Fitting a nanobody to the surface of a heme oxygenase

The site considered here, on a heme oxygenase from Rubinisphaera, poses a problem of mixed chemistry. Its helices and neighboring loops place hydrocarbon side chains beside amides, hydroxyls and acids. A binder must cover the nonpolar patches without leaving buried polar groups short of partners.

The target sequence is: MSVMDVLRQATRPQHEKLHEVVSLDEMTQDRDSYAEMLRRYLAAVQPSEAEANSYLAELPSEIGLDWNERLQKSDWLAADLSELGGSVSVDIAPCYGELASPAPDGPEKLGDPELLGRFLGTVYVMEGMTLGADRMVGVIAERLSVSSDSGARFFSGYGRENATMWKQFRVWGAEQDVDVDLAAETAREIFGRFERCLSGQSRTGECA

The starting nanobody is: EVQLVESGGGLVQAGGSLRLSCVASGITKGLGNMAWYRQPPGNERDWVATIVGDVTIYADSVKGRFTVSRDNAKNTLYLQMNSLEPEDTATYYCWDHKRAIWGQGTLVTVSS

Structure prediction before any mutation:
Amino acid sequence: MSVMDVLRQATRPQHEKLHEVVSLDEMTQDRDSYAEMLRRYLAAVQPSEAEANSYLAELPSEIGLDWNERLQKSDWLAADLSELGGSVSVDIAPCYGELASPAPDGPEKLGDPELLGRFLGTVYVMEGMTLGADRMVGVIAERLSVSSDSGARFFSGYGRENATMWKQFRVWGAEQDVDVDLAAETAREIFGRFERCLSGQSRTGECA
Amino acid sequence: EVQLVESGGGLVQAGGSLRLSCVASGITKGLGNMAWYRQPPGNERDWVATIVGDVTIYADSVKGRFTVSRDNAKNTLYLQMNSLEPEDTATYYCWDHKRAIWGQGTLVTVSS
């Protein structure tokens, strides 16, 4: 069984739960509702990309794929929010996991298969959420008069390349020598972060 | 090679204000996504604030008192800290999200 099959099976309940907390009708009622949903996405995406980048910084040399290109989703969200009306405080605080760092009392050190496992589990959730983008972006654009250049950059994802980018990611991921259990655990943690943030709970963000 | 250097820390009385700076060197395109963290003496590093594009996000403990901003022409991130409390005593670090690098830290001590 490939690591990608393990990830899919291990996270199916969390993936299904995430579909339940996102309502296309509710977020497209008006621009304020849409902006609120973008803020919730940012609260989940931004710490996840920060963590992914911290794992990359500690991994030896190039690991394949263009991660500068793929880890831009926070930038897309921020650009969308700016188009919709500027800076806004986020009610759900970002929750950062362990960051690989030379800080004075830094967290536990991870080996390369463990770092790659955490990286893969983290980006699995972020790359996977692009699969429904084409369905949602059409409705979002129509109801809210937004586009990939103006307010719908995040939901556009890679545009026509969404399916291709996902396939390339799956092929790449299946080739990686990772701590599979840690990848699955990490992916479940990230799904949990998205569920908490997107459900609109105003409690402080806590790392599970 | 990119380096982040914080400054502006020091001793201040409760209720006072300080402005921290984080200057990035070795970059050719303005600052990207940045954050401030702090590490109280003997404790773990805590998130303080994040700036992504024009969007700012604050920890509940500092919301309304701290303001993060940046000047891309100077490659400088700022943290304006007002109404300081003894619990704000910490070493403050800036963090570059994309490059995953920390600054060296600047100590802020708030006395009662």
């Amino acid at each position: 069984m490939s690591v990608m099959d393990v990830l899919r099976q291990a996270t199916r309940p969390q993936h299904e739960k995430l579909h339940e907390v996102v309502s296309l009708d509710e977020m497209t009622q008006d621009r304020d509702s849409y902006a609120e949903m973008l803020r919730r996405y940012l609260a989940a995406v931004q710490p996840s990309e920060a963590e992914a980048n911290s794992y990359l910084a500690e991994l030896p040399s190039e690991i394949g794929l263009d991660w500068n290109e793929r880890l831009q989703k926070s930038d897309w969200l921020a650009a969308d929010l700016s188009e919709l009306g500027g800076s806004v405080s986020v009610d759900i605080a970002p929750c950062y996991g362990e960051l690989a760092s030379p800080a004075p009392d830094g967290p536990e050190k991870l080996g390369d298969p463990e770092l790659l496992g955490r990286f893969l589990g983290t980006v699995y959730v972020m790359e996977g959420m692009t699969l429904g983008a084409d369905r949602m972006v059409g409705v979002i654009a129509e109801r809210l008069s937004v586009s990939s250049d103006s307010g719908a950059r995040f939901f556009s994802g890679y545009g026509r390349e969404n399916a291709t980018m996902w396939k390339q990611f799956r092929v790449w991921g299946a080739e990686q020598d990772v701590d599979v259990d840690l990848a699955a655990e990490t992916a479940r943690e990230i799904f949990g972060r998205f569920e908490r943030c997107l459900s609109g709970q105003s409690r402080t963000g806590e790392c599970a | 090679e990119v380096q982040l250097v914080e400054s502006g820390g020091g001793l201040v009385q409760a209720g006072g204000s300080l402005r921290l700076s984080c200057v990035a060197s070795g970059i050719t395109k303005g600052l990207g996504n940045m954050a401030w963290y702090r590490q109280p003496p003997g404790n773990e590093r805590d998130w303080v604030a994040t700036i992504v594009g024009d969007v700012t996000i604050y920890a509940d403990s500092v919301k309304g008192r701290f303001t993060v901003s940046r000047d891309n022409a100077k490659n400088t991130l700022y943290l304006q800290m007002n109404s300081l409390e003894p619990e704000d005593t910490a070493t403050y670090y800036c963090w570059d999200h994309k490059r995953a690098i920390w600054g060296q830290g600047t100590l802020v001590t708030v006395s009662s």

Residues are numbered sequentially along each chain, without an antibody numbering scheme. All structures here are computed, so every effect on binding is a prediction rather than a measurement. Each mutant is compared with the parent, the best design so far.

We begin in the binder's CDR3 with Arg99Lys and Ala100Phe. Arg99 has no lasting target contact, and Ala100 only grazes target Asn53, Ser54 and Ala57. The pair is predicted to diminish binding sharply, and no reliable complex emerges. A phenyl ring may be too large so near the target helix, though Lys99 could also contribute.

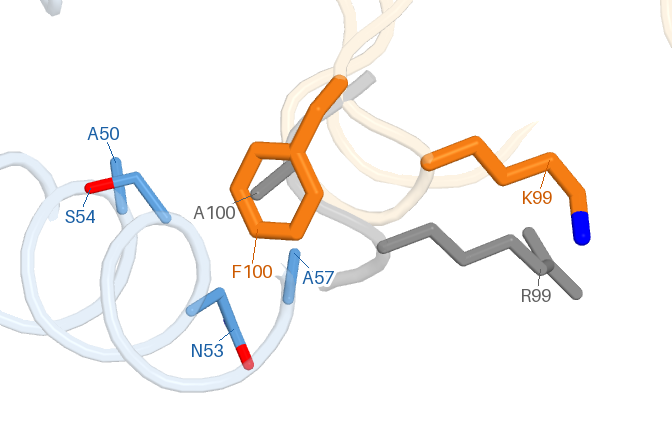
Ala100Phe and Arg99Lys near target Ala50, Asn53, Ser54 and Ala57, with old side chains gray, new ones orange and target residues blue. The close-ups each come from a single predicted structure, whose polar contacts are dashed; the text follows the consensus of the predictions, so the two can differ.

Now take Val52Arg and Thr56Asp in CDR2, with Lys98Arg in CDR3. Val52 rests against target Gln46, Ser74 and Ala78, Thr56 brushes the target loop from Val88 to Val90, and Lys98 forms a salt bridge with target Asp75. This mutant is expected to be a much weaker binder. Its placement is uncertain, but burying a long, charged arginine in valine's place is one plausible cost.

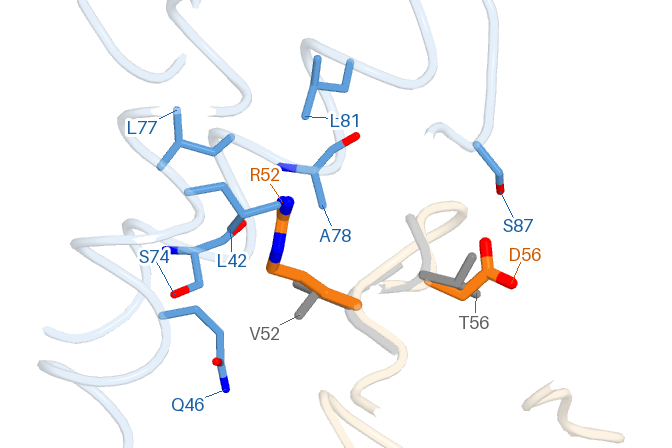
Val52Arg and Thr56Asp, overlaid on the parent's pose, near target Leu42, Gln46, Ser74 and Ala78.

Val52Ile and Thr56Leu revisit two of those positions, the valine against target Ala78 and the threonine beside the loop. Together they are predicted to boost binding, and this mutant becomes the parent. Ile52 keeps valine's partners, while Leu56 lies against target Ser89 and makes a backbone-to-backbone hydrogen bond with target Val90. Binder Val55 and Ile57 lose their contacts with target Leu42 and Val90, respectively. Fuller packing and backbone pairing may both help, but their shares cannot be separated.

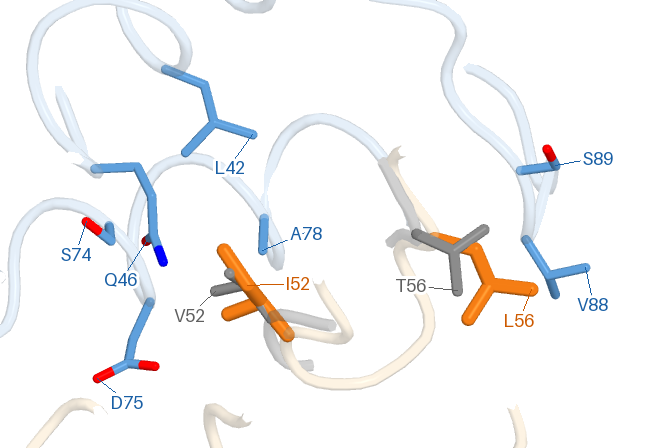
Val52Ile and Thr56Leu with target Gln46, Ser74, Ala78, Val88 and Ser89.

Ile57Gly removes a CDR2 side chain that, in this parent, sits against target Ile92. Predicted binding is greatly diminished. Glycine hardly reaches Ile92, and a new hydrogen bond from binder Tyr37 to the backbone of target Ala100 does not compensate. Lost hydrophobic contact and a more flexible backbone are the likely causes.

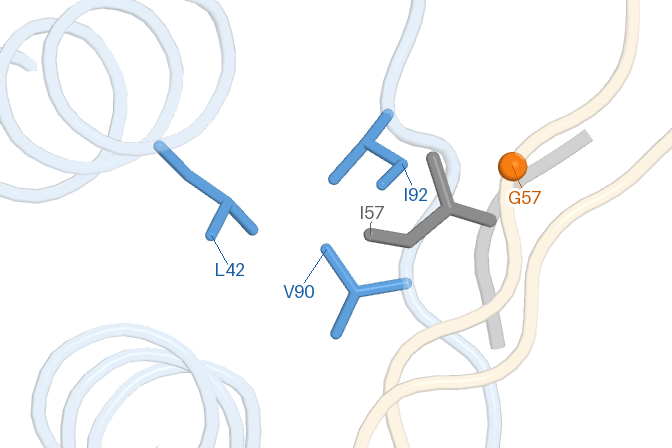
Ile57Gly beside target Leu42, Val90 and Ile92.

Lys29Ser changes a CDR1 residue with no persistent target contact. The mutant is expected to be a stronger binder and is the new parent. Ser29 makes no stable contact either, and binder Leu56 loses its packing on target Ser89, so the contacts do not explain the gain.

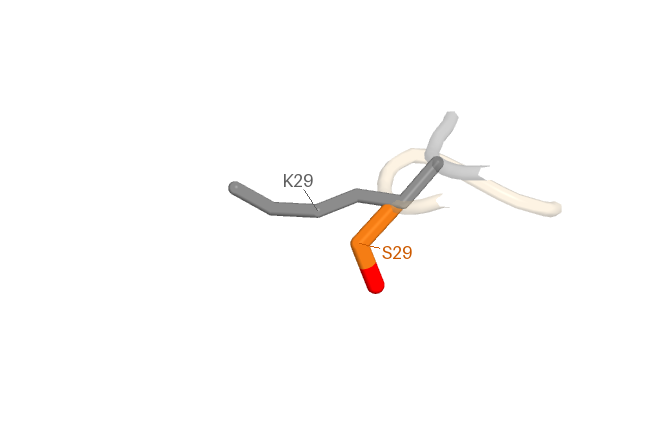
Lys29Ser, with no target residue close enough to be drawn.

Consider Leu56Ile. Leu56 now leans on target Val88 and pairs its backbone with those of Val88 and Val90. The substitution is predicted to diminish binding, so leucine stays. Ile56 retains all these contacts, and binder Lys98 even adds a hydrogen bond to the backbone of target Leu71. The contacts leave this loss unexplained.

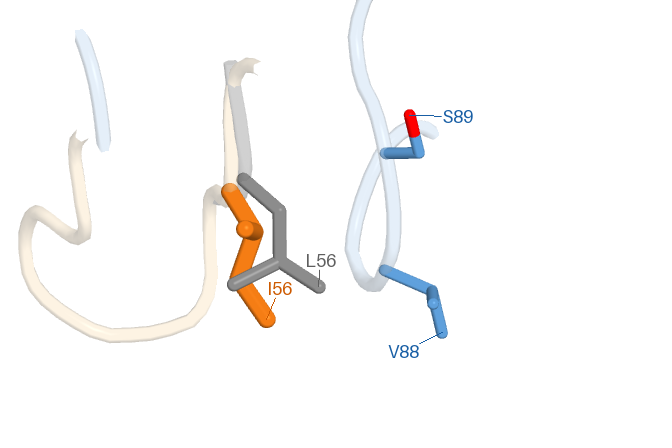
Leu56Ile next to target Val88 and Ser89.

Thr50Leu, Leu56Glu and Ile57Phe alter CDR2 together. Thr50 hydrogen-bonds to target Tyr96, Leu56 pairs with the target loop, and Ile57 contacts target Ile92. A much weaker binder is expected. Leu50, lacking a hydroxyl, packs against target Gln46 instead, Glu56 loses hold of the loop, and Phe57 shifts to target Leu42 and Val90. Binder Ile52 also leaves target Leu42, and binder Asn33 switches from target Gln46 to Asp75. Losing hydrogen bonds at two positions probably outweighs the new packing.

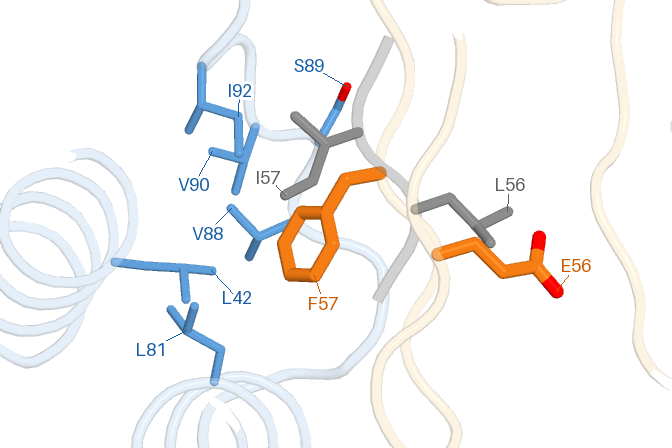
Ile57Phe and Leu56Glu among target Leu42, Val88, Val90 and Ile92.

Next come Ile52Asp and Asp54Arg. The parent's Ile52 nestles against target Leu42, Gln46 and Ala78, whereas Asp54 only skims target Ser82, Ser87 and Val88. These substitutions are predicted to diminish binding severely, leaving no dependable pose. A carboxylate is costly to strip of water, which makes Asp52 the likelier cause, although it is not tested alone.

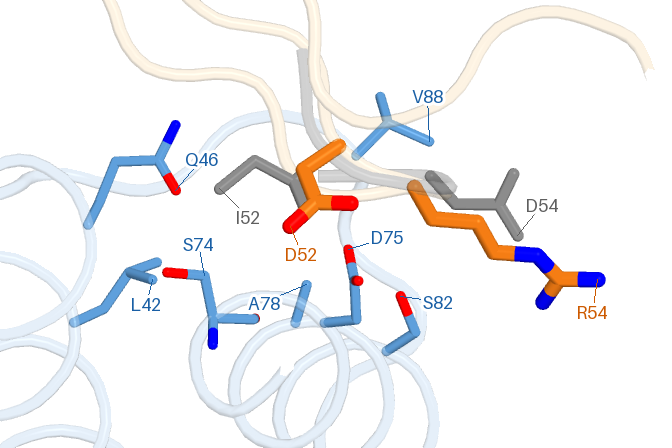
Ile52Asp and Asp54Arg, overlaid on the parent's pose, near target Leu42, Gln46, Ala78 and Ser82.

In the mutant carrying Val55Ile and Leu56Asn, the residues replaced are a valine touching target Ala78 and Val90 and the leucine paired with the loop. It is expected to be a weaker binder. Ile55 additionally reaches target Leu81 and Ser82, Asn56 preserves leucine's contacts, and binder Lys98 bonds to the backbone of target Leu71. Binder Ile52, however, loses target Leu42. The larger residue at 55 may displace its neighbor, showing how added contacts can carry a cost nearby.

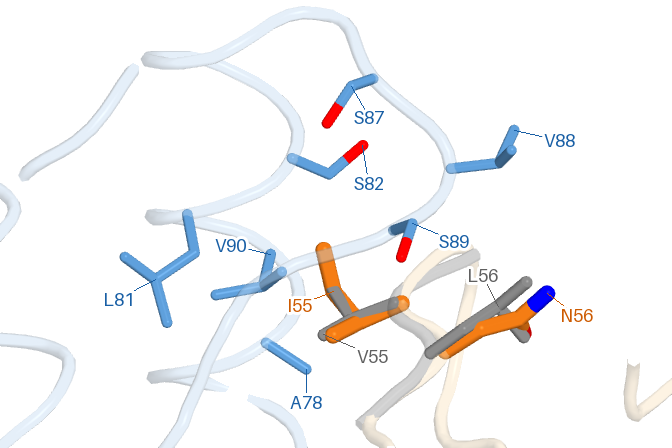
Val55Ile and Leu56Asn with target Ala78, Leu81, Ser82, Val88 and Val90.

Asn33Ser and Ala100Gln span CDR1 and CDR3. In the parent, Asn33 hydrogen-bonds to target Gln46, and Ala100 lies against target Asn53. The prediction is for greatly diminished binding, without a trustworthy complex. Serine may be too short to supply the hydrogen bond, and glutamine too long for alanine's space.

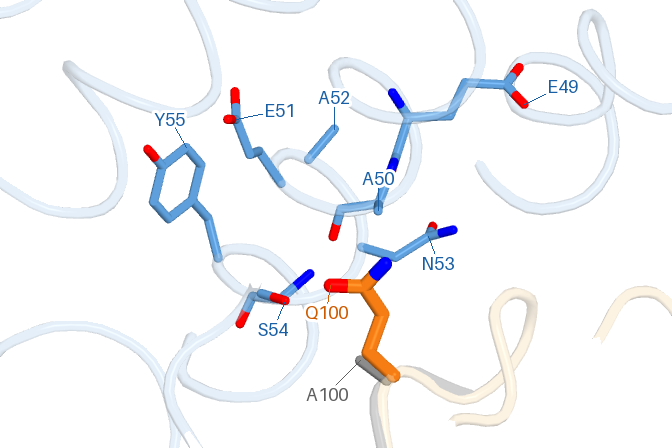
Ala100Gln, overlaid on the parent's pose, beside target Ala50, Asn53 and Ser54.

Asn33Gly with Asp54Glu removes the amide bonded to target Gln46 and lengthens the acid that skims target Ser82. Here we expect a far weaker binder. Gly33 has no lasting partner, and Glu54 remains peripheral. Binder Val55 gains target Leu81, while Ile52 loses target Leu42. Since the contacts at 54 hardly change, the missing amide is the more probable cause.

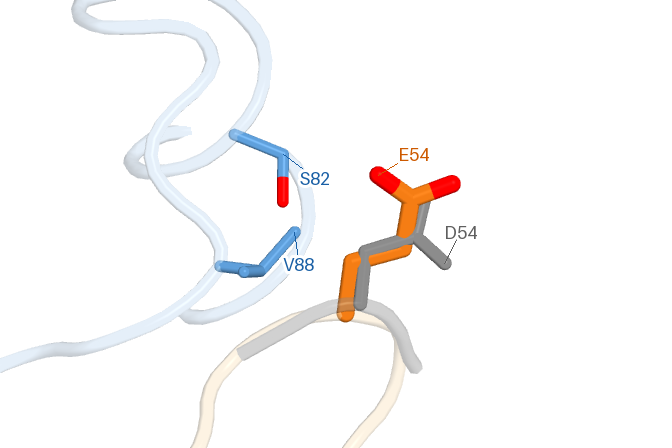
Asp54Glu near target Ser82 and Val88.

Ile52Thr and Ala100Thr put threonine in place of the binder residues that meet target Leu42, Gln46 and Ala78 at one spot and Asn53 at another. Binding is predicted to diminish steeply, and the model finds no convincing pose. Threonine may be too small and polar for position 52, yet too bulky for position 100.

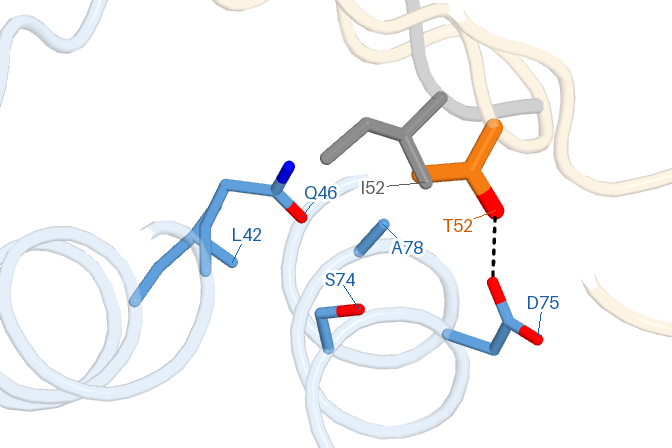
Ile52Thr with target Leu42, Gln46, Ser74 and Ala78.

Ile52Val, Leu56Val and Ile57Val each remove one carbon, from residues contacting target Ala78, Val88 and Ile92, respectively. The result is expected to be a much weaker binder, with no well-defined placement. Valine at 52 does allow a complex in the starting design, so the cause may be the accumulated loss of packing or the changes at 56 and 57.

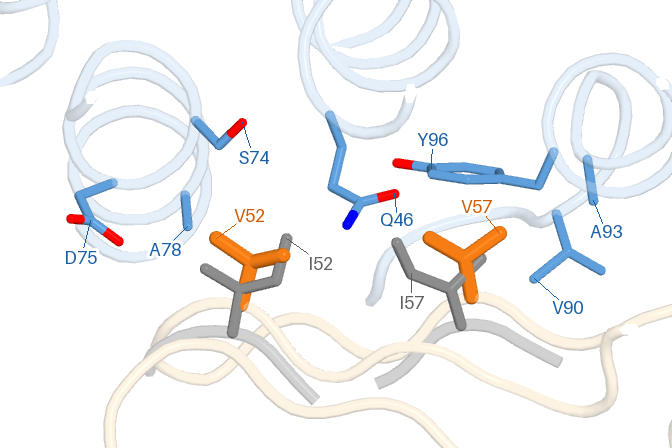
Ile52Val and Ile57Val near target Gln46, Ala78, Val90 and Tyr96.

Gly32Asn, Leu56Ile and His97Phe involve all three CDRs. Gly32 has no regular partner, and Leu56 pairs with the loop. His97 hydrogen-bonds to target Gln46 and Glu49, packs against both and Ala50, and makes a backbone hydrogen bond to target Asn53. The combination is predicted to boost binding and becomes the parent. Phe97 gives up those hydrogen bonds but still covers Gln46 and Ala50, Ile56 keeps leucine's contacts, and Asn32 makes no steady ones. Binder Asn33 moves from target Gln46 to Asp75, binder Tyr37 trades target Ser101 for Ala100 and Ala103, and binder Arg45 loses target Pro104. A ring that sheds water more easily may help. Because Leu56Ile alone was unfavorable, the gain probably comes from the other substitutions or from the combination.

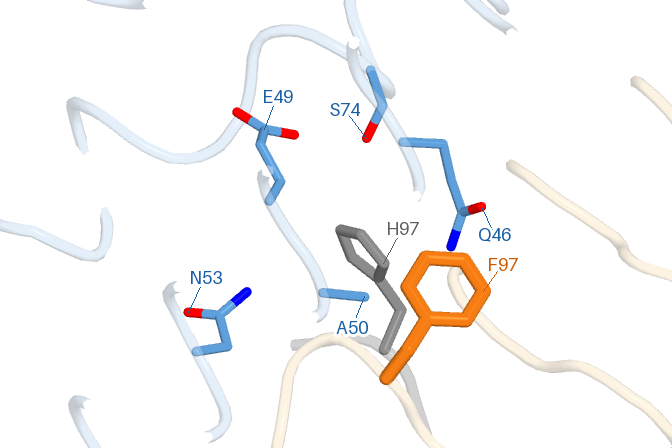
His97Phe against target Gln46, Glu49, Ala50 and Asn53.

Ile52Met, Ile56Val and Phe97Ala replace residues that contact, in turn, target Leu42, Gln46, Ser74 and Ala78, the Val88 loop, and Gln46 and Ala50. This mutant is expected to be a far weaker binder. Met52 keeps only Leu42 and Gln46, Val56 loses the backbone pairing, and Ala97 scarcely reaches the helix. Binder Tyr37, Glu44 and Arg45 also lose contacts with target Pro102 and Ala103. Poorer filling at several points probably loosens the whole interface.

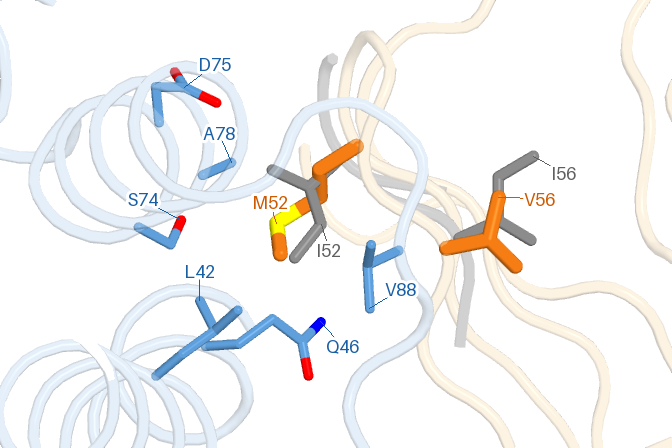
Ile52Met and Ile56Val with target Leu42, Gln46, Ser74, Ala78 and Val88.

The best design overall is therefore the parent carrying Lys29Ser, Gly32Asn, Val52Ile, Thr56Ile and His97Phe relative to the start. It is expected to be a much stronger binder than the starting nanobody, and its interface is modeled with confidence.

Its sequence is: EVQLVESGGGLVQAGGSLRLSCVASGITSGLNNMAWYRQPPGNERDWVATIIGDVIIYADSVKGRFTVSRDNAKNTLYLQMNSLEPEDTATYYCWDFKRAIWGQGTLVTVSS

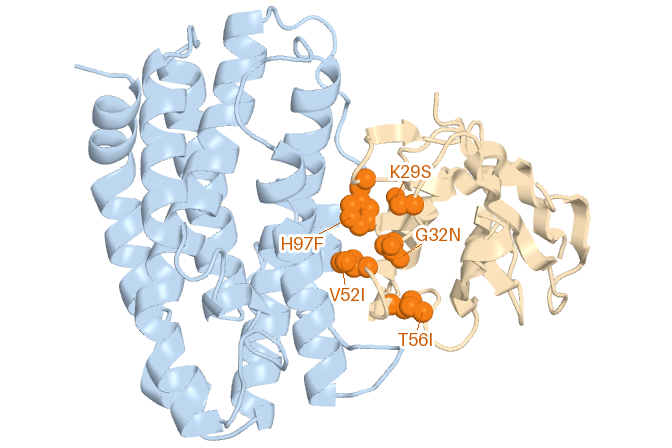
The final complex, with the target pale blue, the binder pale orange and side chains that differ from the start as orange spheres.

What does this target want? The predictions favor branched hydrocarbon side chains in the binder's CDR2: isoleucine at 52 against target Leu42 and Ala78, valine at 55, and isoleucine at 57 against target Ile92 and Tyr96. They favor leucine or, in the final context, isoleucine at 56, with its backbone paired to target Val88 and Val90, and an aromatic ring at 97 over target Gln46 and Ala50. The binder's polar anchors are Asn33 and Lys98 at target Asp75, and Thr50 at target Tyr96. Its unchanged framework residues Tyr37, Glu44, Arg45 and Trp47 cover the target from Tyr96 to Ala103.

The predictions disfavor removing the side chain at binder position 57. With less certainty, since these substitutions come in groups, they also disfavor charged or polar residues at 52, acids at 56, shortening Asn33, and anything larger than alanine at binder position 100.